The target is a DUF3848 domain-containing protein from Roseburia inulinivorans, and the sequence used here may be just one domain of it. The site combines a short loop, rich in charged and polar residues, with neighboring helices that offer both greasy and charged side chains.

Target sequence: MVELYEKIKDCCELELTRRDHQLVKNVKQLIPDIMEFTNMILEPSNFDCDTDMYDTLKAHHMGIIQDLMDGMDNQDEVLVMDSLYGGLLEFISLFLEESE

The binder is an antibody Fv with a heavy chain (HC) and a light chain (LC). Residues are numbered sequentially along each chain, and those without an HC or LC label belong to the target. All the structures and binding outcomes here come from computer prediction, not from measurement.

Starting design: VH: QVQLVESGGGVVQPGRSLRLSCAASGFTISDYGMHWVRQAPGKGLEWVALITSIDDDQYYSDSVKGRFTISRDNSKNTLYLQLKSLRPDDTAVYYCVGTKYDDEGGVEDHWGQGTLVTVSS VL: DIQMTQSPSSLSASIGDRVTITCRASRHVYAGVNWYQHKPGRAPKLLIYEASKLHAGVPSRFSGSGSGTDFTFTISSLQPEDFATYYCQQDVYGPHAFGGGTKVDIK

In silico complex, binder last:
């Protein structure tokens, strides 16, 4: 989980630093890891919360994934960046406890 | 010394074609994002096209997409812009630009002096 | 494509004045806005990159700020050599985009 967070963050920040316009190509290599995380989210038994809370988390995550896949399919760097750097990182951070 | 020198500008009739060249010295263009930027008389700067340093991916403004082609020959350290189906509103000074951001957060930004393209009947 | 809306289109100022120019992106561009100075008969010159970073050799009276969609460029004390046209530009996403420019004239 922390590893995926850092991989996504580093991928997005590399593009913001270098401006090489390689975001879609670089994110393609992360898709297997993102789908593994998605499979974990789609399994209700991984969660100890009520059904309404789980349904909300699942719906939010799937909205982010839909935007990401649409961005990848259309080579839309804006949508890909917004889905990952603004969306998925924030979502994953919900599962990262404050470590002080 | 870093230098970019554009050539190939001139006066042409609408519908005709031109090829602009930009010879680079003092740096290797394959390491840079290479661009064309133009300025029509009395107008602002307009970004035209980009060829990336990695994979030579190409991006175009909507105003030129399908008509202009950016390319480069790394063995000659030279950037090109092929201008087809020229229109009067393509009249501008065309600048060759090389940009590179480094891992330490610095930037190199190199511009030529421009070459004039005039499209008139 | 991302649109960059720059304001004002022109202004008149005296030597020593503080000049402020704004730029708004149609989509979130993080800190990926550059500021250029352009004088007639010369190539554009990069002053500020990544919204706020001063390019090498550029005087400290030039500054920039902002992130996301709203960006500001400031000349703290206008000098005679600063009369020029200024452009914002986004280069995070291809296609790139320039603002419409702000002409700074002597009053």
């Amino acid at each position: 989980m922390v590893e995926l967070y850092e991989k996504i963050k580093d991928c997005c920040e590399l593009e913001l630093t270098r401006r090489d316009h390689q975001l879609v190509k670089n994110v393609k290599q992360l898709i297997p890891d993102i789908m593994e995380f998605t499979n974990m989210i789609l399994e209700p038994s991984n969660f100890d919360c009520d059904t309404d809370m789980y349904d909300t988390l699942k719906a939010h995550h799937m909205g982010i994934i839909q935007d990401l896949m649409d961005g990848m399919d259309n080579q839309d760097e804006v949508l890909v960046m917004d889905s990952l750097y603004g969306g998925l990182l924030e979502f994953i951070s919900l599962f990262l406890e404050e470590s002080e | 010394q870093v230098q970019l020198v554009e050539s190939g500008g001139g006066v042409v009739q609408p519908g005709r074609s031109l090829r602009l060249s930009c010879a680079a010295s003092g740096f290797t263009i394959s390491d840079y994002g290479m661009h064309w930027v133009r300025q029509a008389p009395g107008k602002g700067l307009e970004w035209v096209a980009l060829i990336t340093s990695i994979d030579d991916d190409q991006y175009y403004s909507d105003s030129v997409k399908g008509r202009f082609t950016i390319s480069r020959d790394n063995s000659k350290n030279t950037l090109y812009l092929q201008l087809k189906s020229l229109r009067p509103d393509d009249t501008a000074v065309y600048y060759c630009v090389g940009t590179k951001y480094d891992d330490e957060g610095g930037v190199e930004d190199h511009w030529g002096q421009g070459t004039l393209v005039t499209v008139s009947s | 494509d991302i649109q960059m809306t720059q304001s004002p289109s022109s202004l008149s100022a005296s030597i020593g004045d503080r000049v402020t120019i704004t730029c708004r992106a149609s989509r979130h561009v993080y800190a990926g806005v550059n500021w250029y100075q352009h004088k007639p008969g010369r190539a554009p010159k990069l002053l500020i990159y990544e919204a706020s970073k001063l390019h090498a050799g550029v005087p400290s009276r030039f500054s920039g700020s902002g992130s996301g969609t709203d960006f500001t460029f400031t000349i703290s004390s206008l000098q005679p050599e600063d009369f020029a046209t200024y452009y914002c530009q986004q280069d995070v996403y291809g296609p790139h985009a320039f603002g419409g420019g702000t002409k700074v004239d002597i009053k």

In the starting model, the target loop from R19 to Q22 lies against both chains. CDR-H2 covers D20, H21 and Q22 and reaches the helical K25, while CDR-H3 meets R18 and R19. The light chain also pairs with R19 and spreads over a helical patch of L16, E77, V78, M81, D82 and Y85. Each variant is compared with the working design, meaning the best one found up to that point.

We begin with HC K100L in CDR-H3, where the lysine makes no lasting contact with the target. Predicted binding is essentially unchanged. The leucine does not engage the target either, which probably explains why losing the charge matters so little. The starting sequence remains the working design.

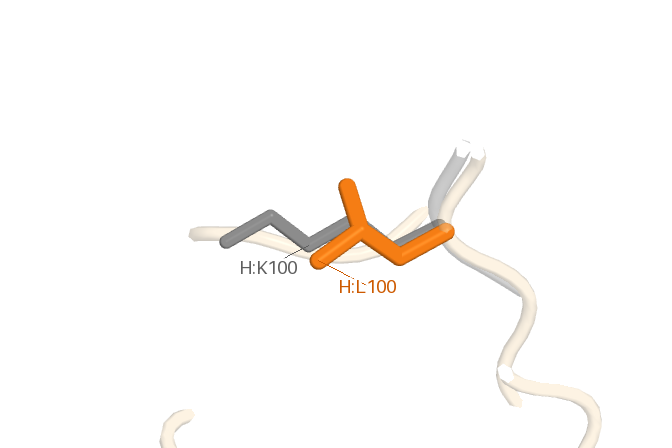
HC K100L, with the old side chain in gray and the new one in orange; target residues, blue in these close-ups, are too distant to appear here. In every panel, a dashed line is a polar contact in that particular model; the text goes by what most predictions agree on, which may be fewer bonds.

LC D91Q changes a CDR-L3 aspartate that forms a salt bridge with R19. This variant is expected to be a much weaker binder, and it is dropped. The model can no longer place the antibody with confidence, so there are no new contacts to inspect. Glutamine can hydrogen bond, but it is longer and neutral, and the likely lesson is that R19 needs a negative partner at this spot.

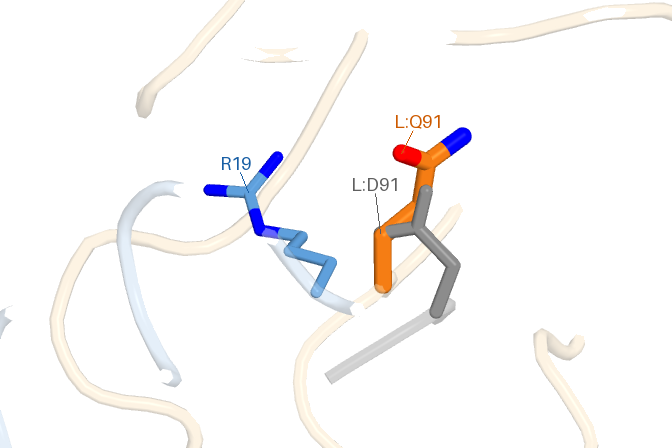
LC D91Q and the target's R19.

Two residues along, LC Y93I replaces a tyrosine that rests against E77, V78 and M81. The replacement is expected to hurt, so the tyrosine stays. Isoleucine still reaches E77 and V78 but misses M81, and LC Y30 loses its packing with Y85. New contacts appear, including a salt bridge from LC R27 to D76, without making up the difference. A short, branched side chain seems to cover this helical surface less well than a broad ring.

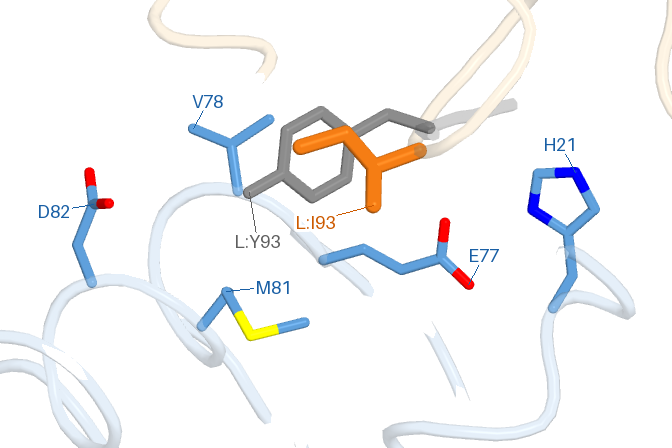
LC Y93I among H21, E77, V78, M81 and D82.

LC N34D puts an acid in CDR-L1, in place of an asparagine with no regular target contact. The result is expected to be a weaker binder and is set aside. The aspartate does form a salt bridge with R19, while HC I54 comes away from D20. But R19 already pairs with LC E50 and LC D91, so another carboxylate may add more repulsion and desolvation cost than attraction.

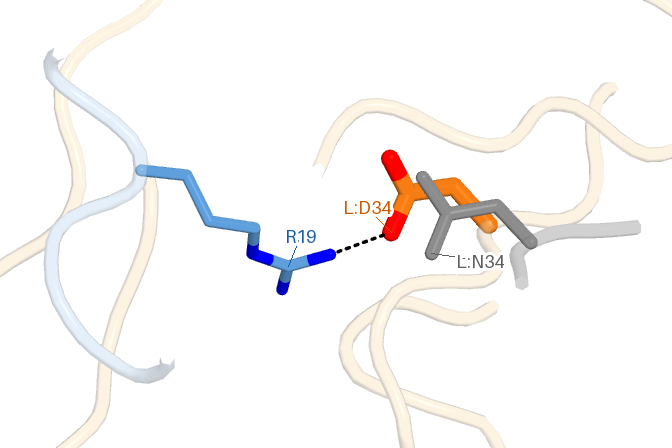
LC N34D shown with R19.

In CDR-H2, HC L50Y replaces a leucine that lies against H21. This is predicted to be harmless but no improvement, and the leucine is retained. Tyrosine leans on the same histidine and finds no further partner. Apparently there is room for a ring here, with little to be gained from it.

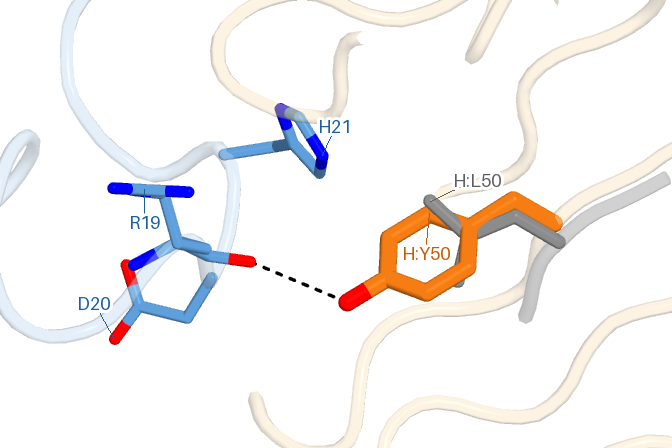
HC L50Y beside R19, D20 and H21.

HC Y101E alters a CDR-H3 tyrosine that packs against R18 and R19 and hydrogen bonds to R19. It is predicted to be very harmful and is not kept. No reliable arrangement of the complex emerges. An acid next to arginines sounds reasonable, but both already have acidic partners. An aromatic ring can lie along an arginine's aliphatic stem or flat guanidinium group, and glutamate probably cannot supply that surface.

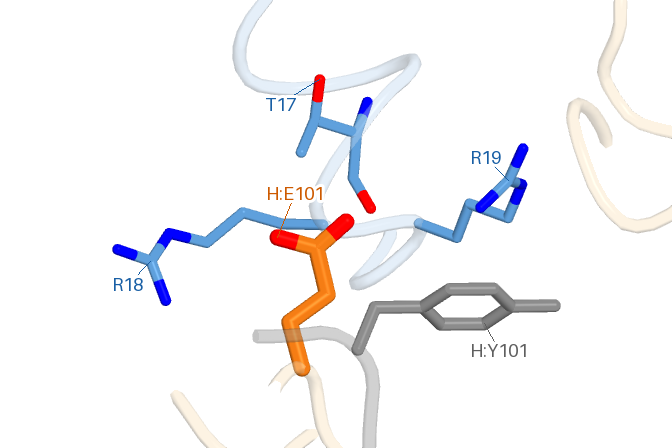
HC Y101E with T17, R18 and R19.

LC Y93D returns to the tyrosine that covers E77, V78 and M81. This replacement is expected to hurt badly, and the working design stays as it is. The docking becomes uncertain, so the explanation rests on chemistry. Aspartate gives up the ring, as isoleucine does, and also brings a negative charge to a greasy patch bordered by the acids D76, E77 and D82. That would account for the order of tyrosine, then isoleucine, then aspartate.

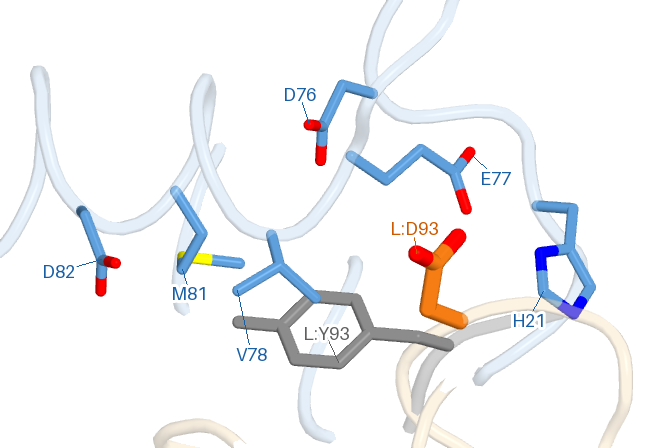
LC Y93D and the target residues H21, D76, E77, V78, M81 and D82.

Back in CDR-L1, LC A31D replaces an alanine that has no consistent contact with the target. The variant is expected to be a weaker binder, so it goes no further. The new aspartate pairs with R19, but the salt bridge between LC E50 and R19 disappears. As with LC N34D, the added acid seems to compete for an arginine that is already well served.

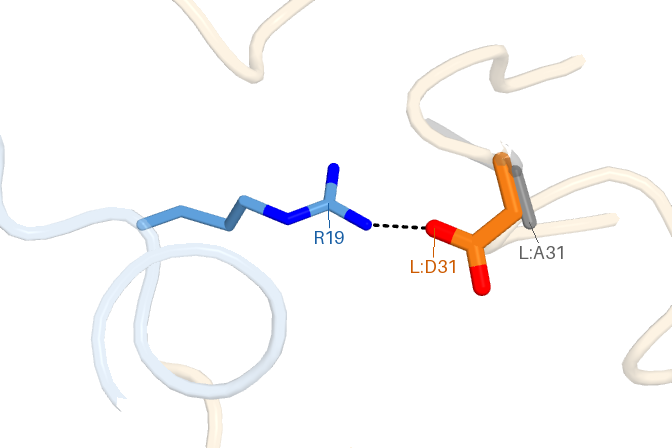
LC A31D in relation to R19.

HC D103W exchanges the CDR-H3 aspartate that forms a salt bridge with R18 for a tryptophan. The change is predicted to be strongly harmful and is discarded. The model fails to settle on a trustworthy complex. Tryptophan can stack with arginine in other settings, but here it removes the charge pair and adds a great deal of bulk, and either could be responsible.

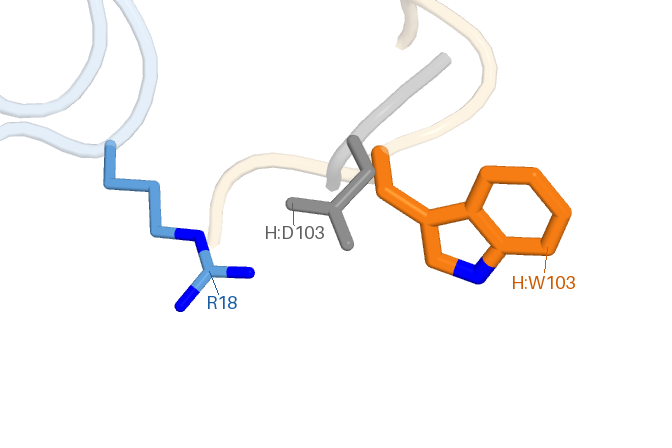
HC D103W laid onto the pose of the earlier design, with R18.

LC G94A adds a methyl group to a CDR-L3 glycine whose backbone hydrogen bonds to E77. This is expected to help, and the variant becomes the working design. The contacts do not explain why: the bond to E77 is gone, the alanine only grazes H21, and HC L50 no longer rests on that histidine. One possibility is that alanine, being less flexible than glycine, steadies the loop in a useful shape.

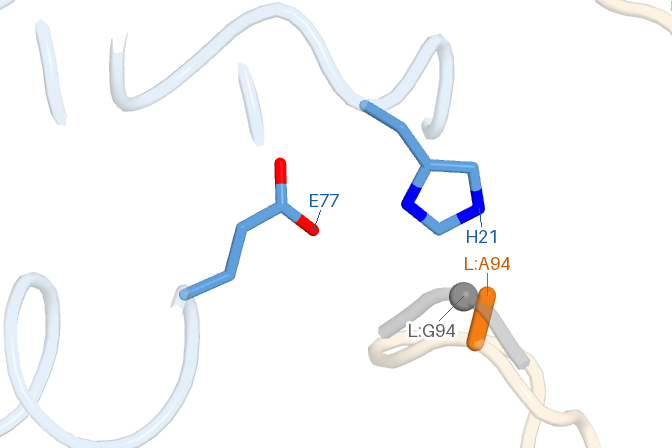
LC G94A with H21 and E77.

On that background, HC E108D shortens a CDR-H3 glutamate that holds no persistent contact with the target. It is expected neither to help nor to hurt, and the glutamate stays. The aspartate likewise finds no partner. HC L50 regains its contact with H21, which suggests that this contact can come and go with little consequence.

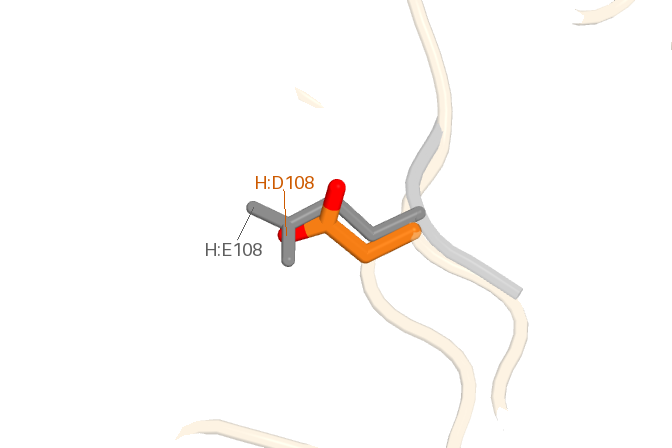
HC E108D, with no target residue near enough to draw.

HC D57T changes a CDR-H2 aspartate that hydrogen bonds to Q22 in the working design and pairs with K25 in the starting model. The replacement is predicted to be harmful, so it is left behind. Threonine merely brushes Q22, although HC D55 picks up a hydrogen bond to that glutamine and HC L50 touches H21 again. A carboxylate probably suits this corner better, since it can accept a bond from Q22 while complementing the nearby lysine.

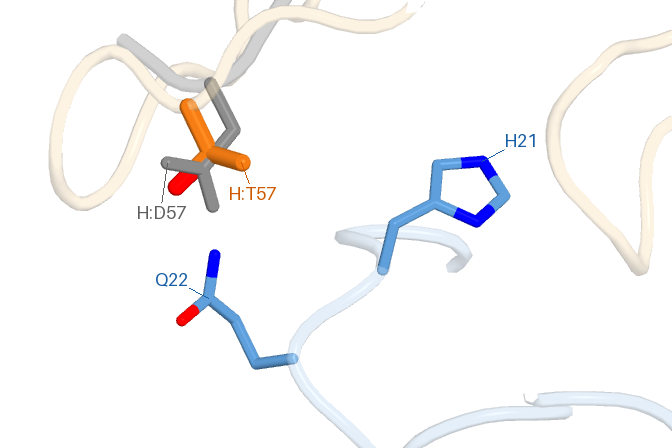
HC D57T next to H21 and Q22.

LC A31K revisits the CDR-L1 alanine that sits clear of the target, this time with a positive charge. The variant is expected to bind about as well as the working design and is not adopted. Lysine makes no stable contact and presumably points into solvent. Set beside LC A31D, this suggests that the position has room for a larger residue, and that the trouble with aspartate is its pull on R19.

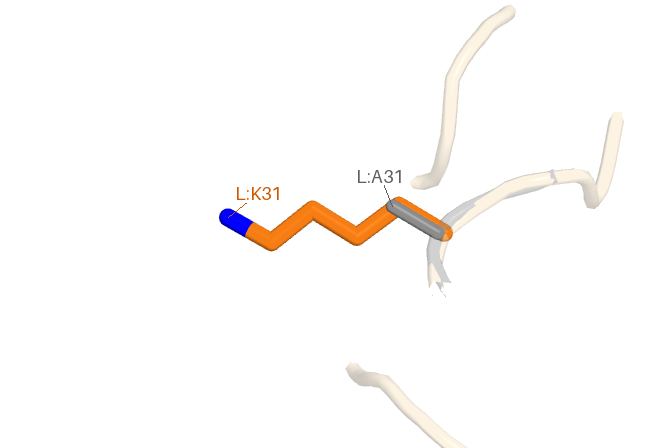
LC A31K, with no target residue within drawing range.

HC K100L comes up again, now alongside LC G94A, with the lysine still making no lasting target contact. Once more it is predicted to be harmless, without any benefit, and the lysine remains. Leucine stays out of the interface on this background too.

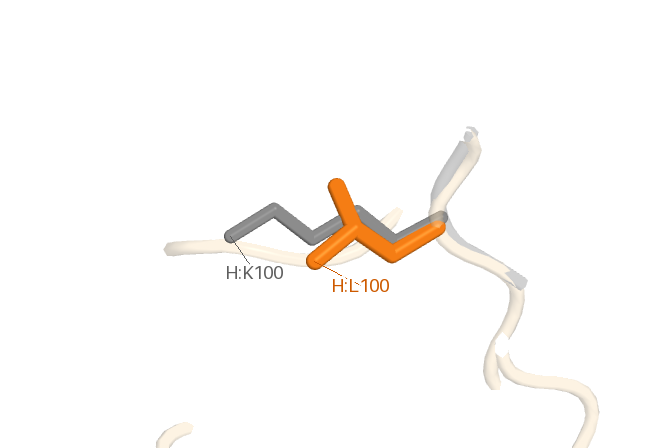
HC K100L, with no target residue close enough to show.

HC Y59L replaces a CDR-H2 tyrosine that sits against H21. This variant is expected to be a stronger binder, and it takes over as the working design. Leucine keeps the contact with H21, LC H96 now packs against that histidine as well, and LC D91 gains a backbone hydrogen bond with R19, while HC Y101 loses its hydrogen bond to R19. The smaller side chain may let the target loop settle closer to CDR-L3 while still giving H21 a nonpolar surface.

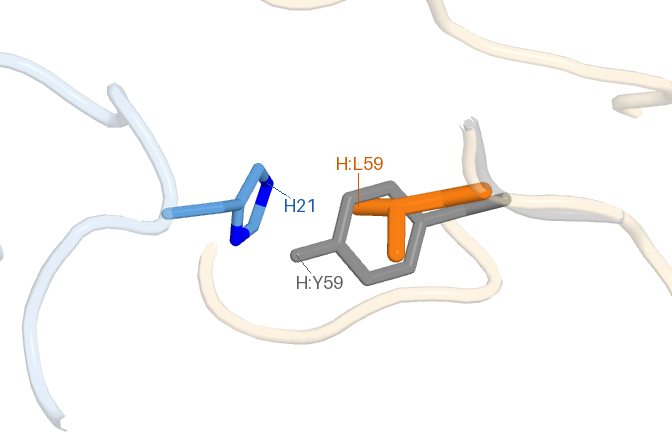
HC Y59L and the target's H21.

Also in CDR-H2, HC S53I replaces a serine that makes only glancing contact with D20. The replacement is predicted to be helpful and is carried forward. Isoleucine packs against D20 and makes a backbone hydrogen bond with it. HC T52 now touches D20 too, and HC I54 trades its packing there for a backbone hydrogen bond, while the backbone bond between LC D91 and R19 is lost. A greasy residue is not an obvious partner for aspartate, but this branched side chain may hold CDR-H2 in a shape that fits the target loop more closely.

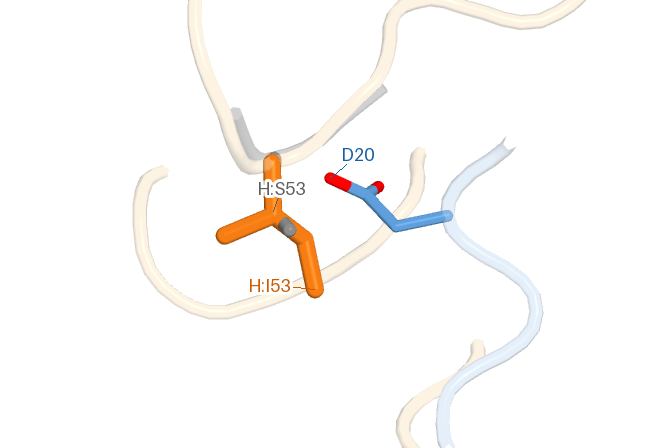
HC S53I shown with D20.

The best design overall therefore carries LC G94A, HC Y59L and HC S53I. It is expected to be a much stronger binder than the starting design, and its interface is modelled with confidence.

Final design: VH: QVQLVESGGGVVQPGRSLRLSCAASGFTISDYGMHWVRQAPGKGLEWVALITIIDDDQLYSDSVKGRFTISRDNSKNTLYLQLKSLRPDDTAVYYCVGTKYDDEGGVEDHWGQGTLVTVSS VL: DIQMTQSPSSLSASIGDRVTITCRASRHVYAGVNWYQHKPGRAPKLLIYEASKLHAGVPSRFSGSGSGTDFTFTISSLQPEDFATYYCQQDVYAPHAFGGGTKVDIK

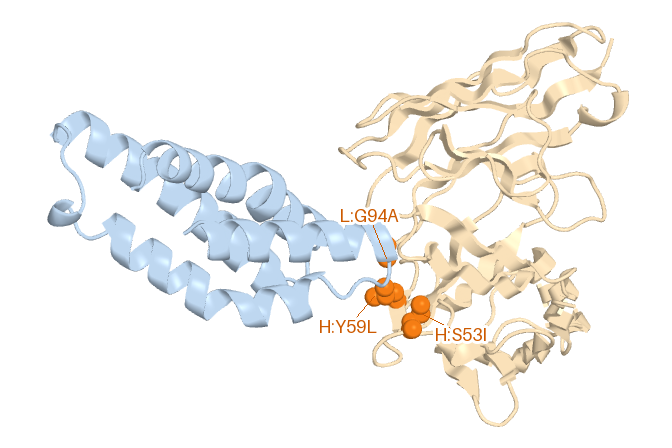
The whole final complex, with the target in pale blue, the binder in pale orange and the side chains that differ from the start as orange spheres.

For this target, the predictions favor a binder that meets the arginines with well-placed acids, LC D91 for R19 and HC D103 for R18, and keeps the aromatic HC Y101 against R19. They favor a broad ring at LC 93 over E77, V78 and M81, and an aspartate at HC 57 near Q22 and K25. Around D20 and H21 they prefer modest nonpolar side chains: isoleucine at HC 53, leucine at HC 59 and alanine at LC 94. The final model also has LC Y30 on L16, M81 and Y85, LC H96 on H21 and HC I54 on the target loop, along with salt bridges from LC E50 to R19, LC R27 to D82 and HC D55 to K25, though no variant tests these directly.

The replacements tried at HC 50, HC 100 and HC 108 make little predicted difference. What the predictions disfavor is removing the established acids, shrinking or charging the tyrosine at LC 93, swapping the ring at HC 101 for an acid, and crowding R19 with extra carboxylates at LC 31 or LC 34, even when these form a salt bridge of their own.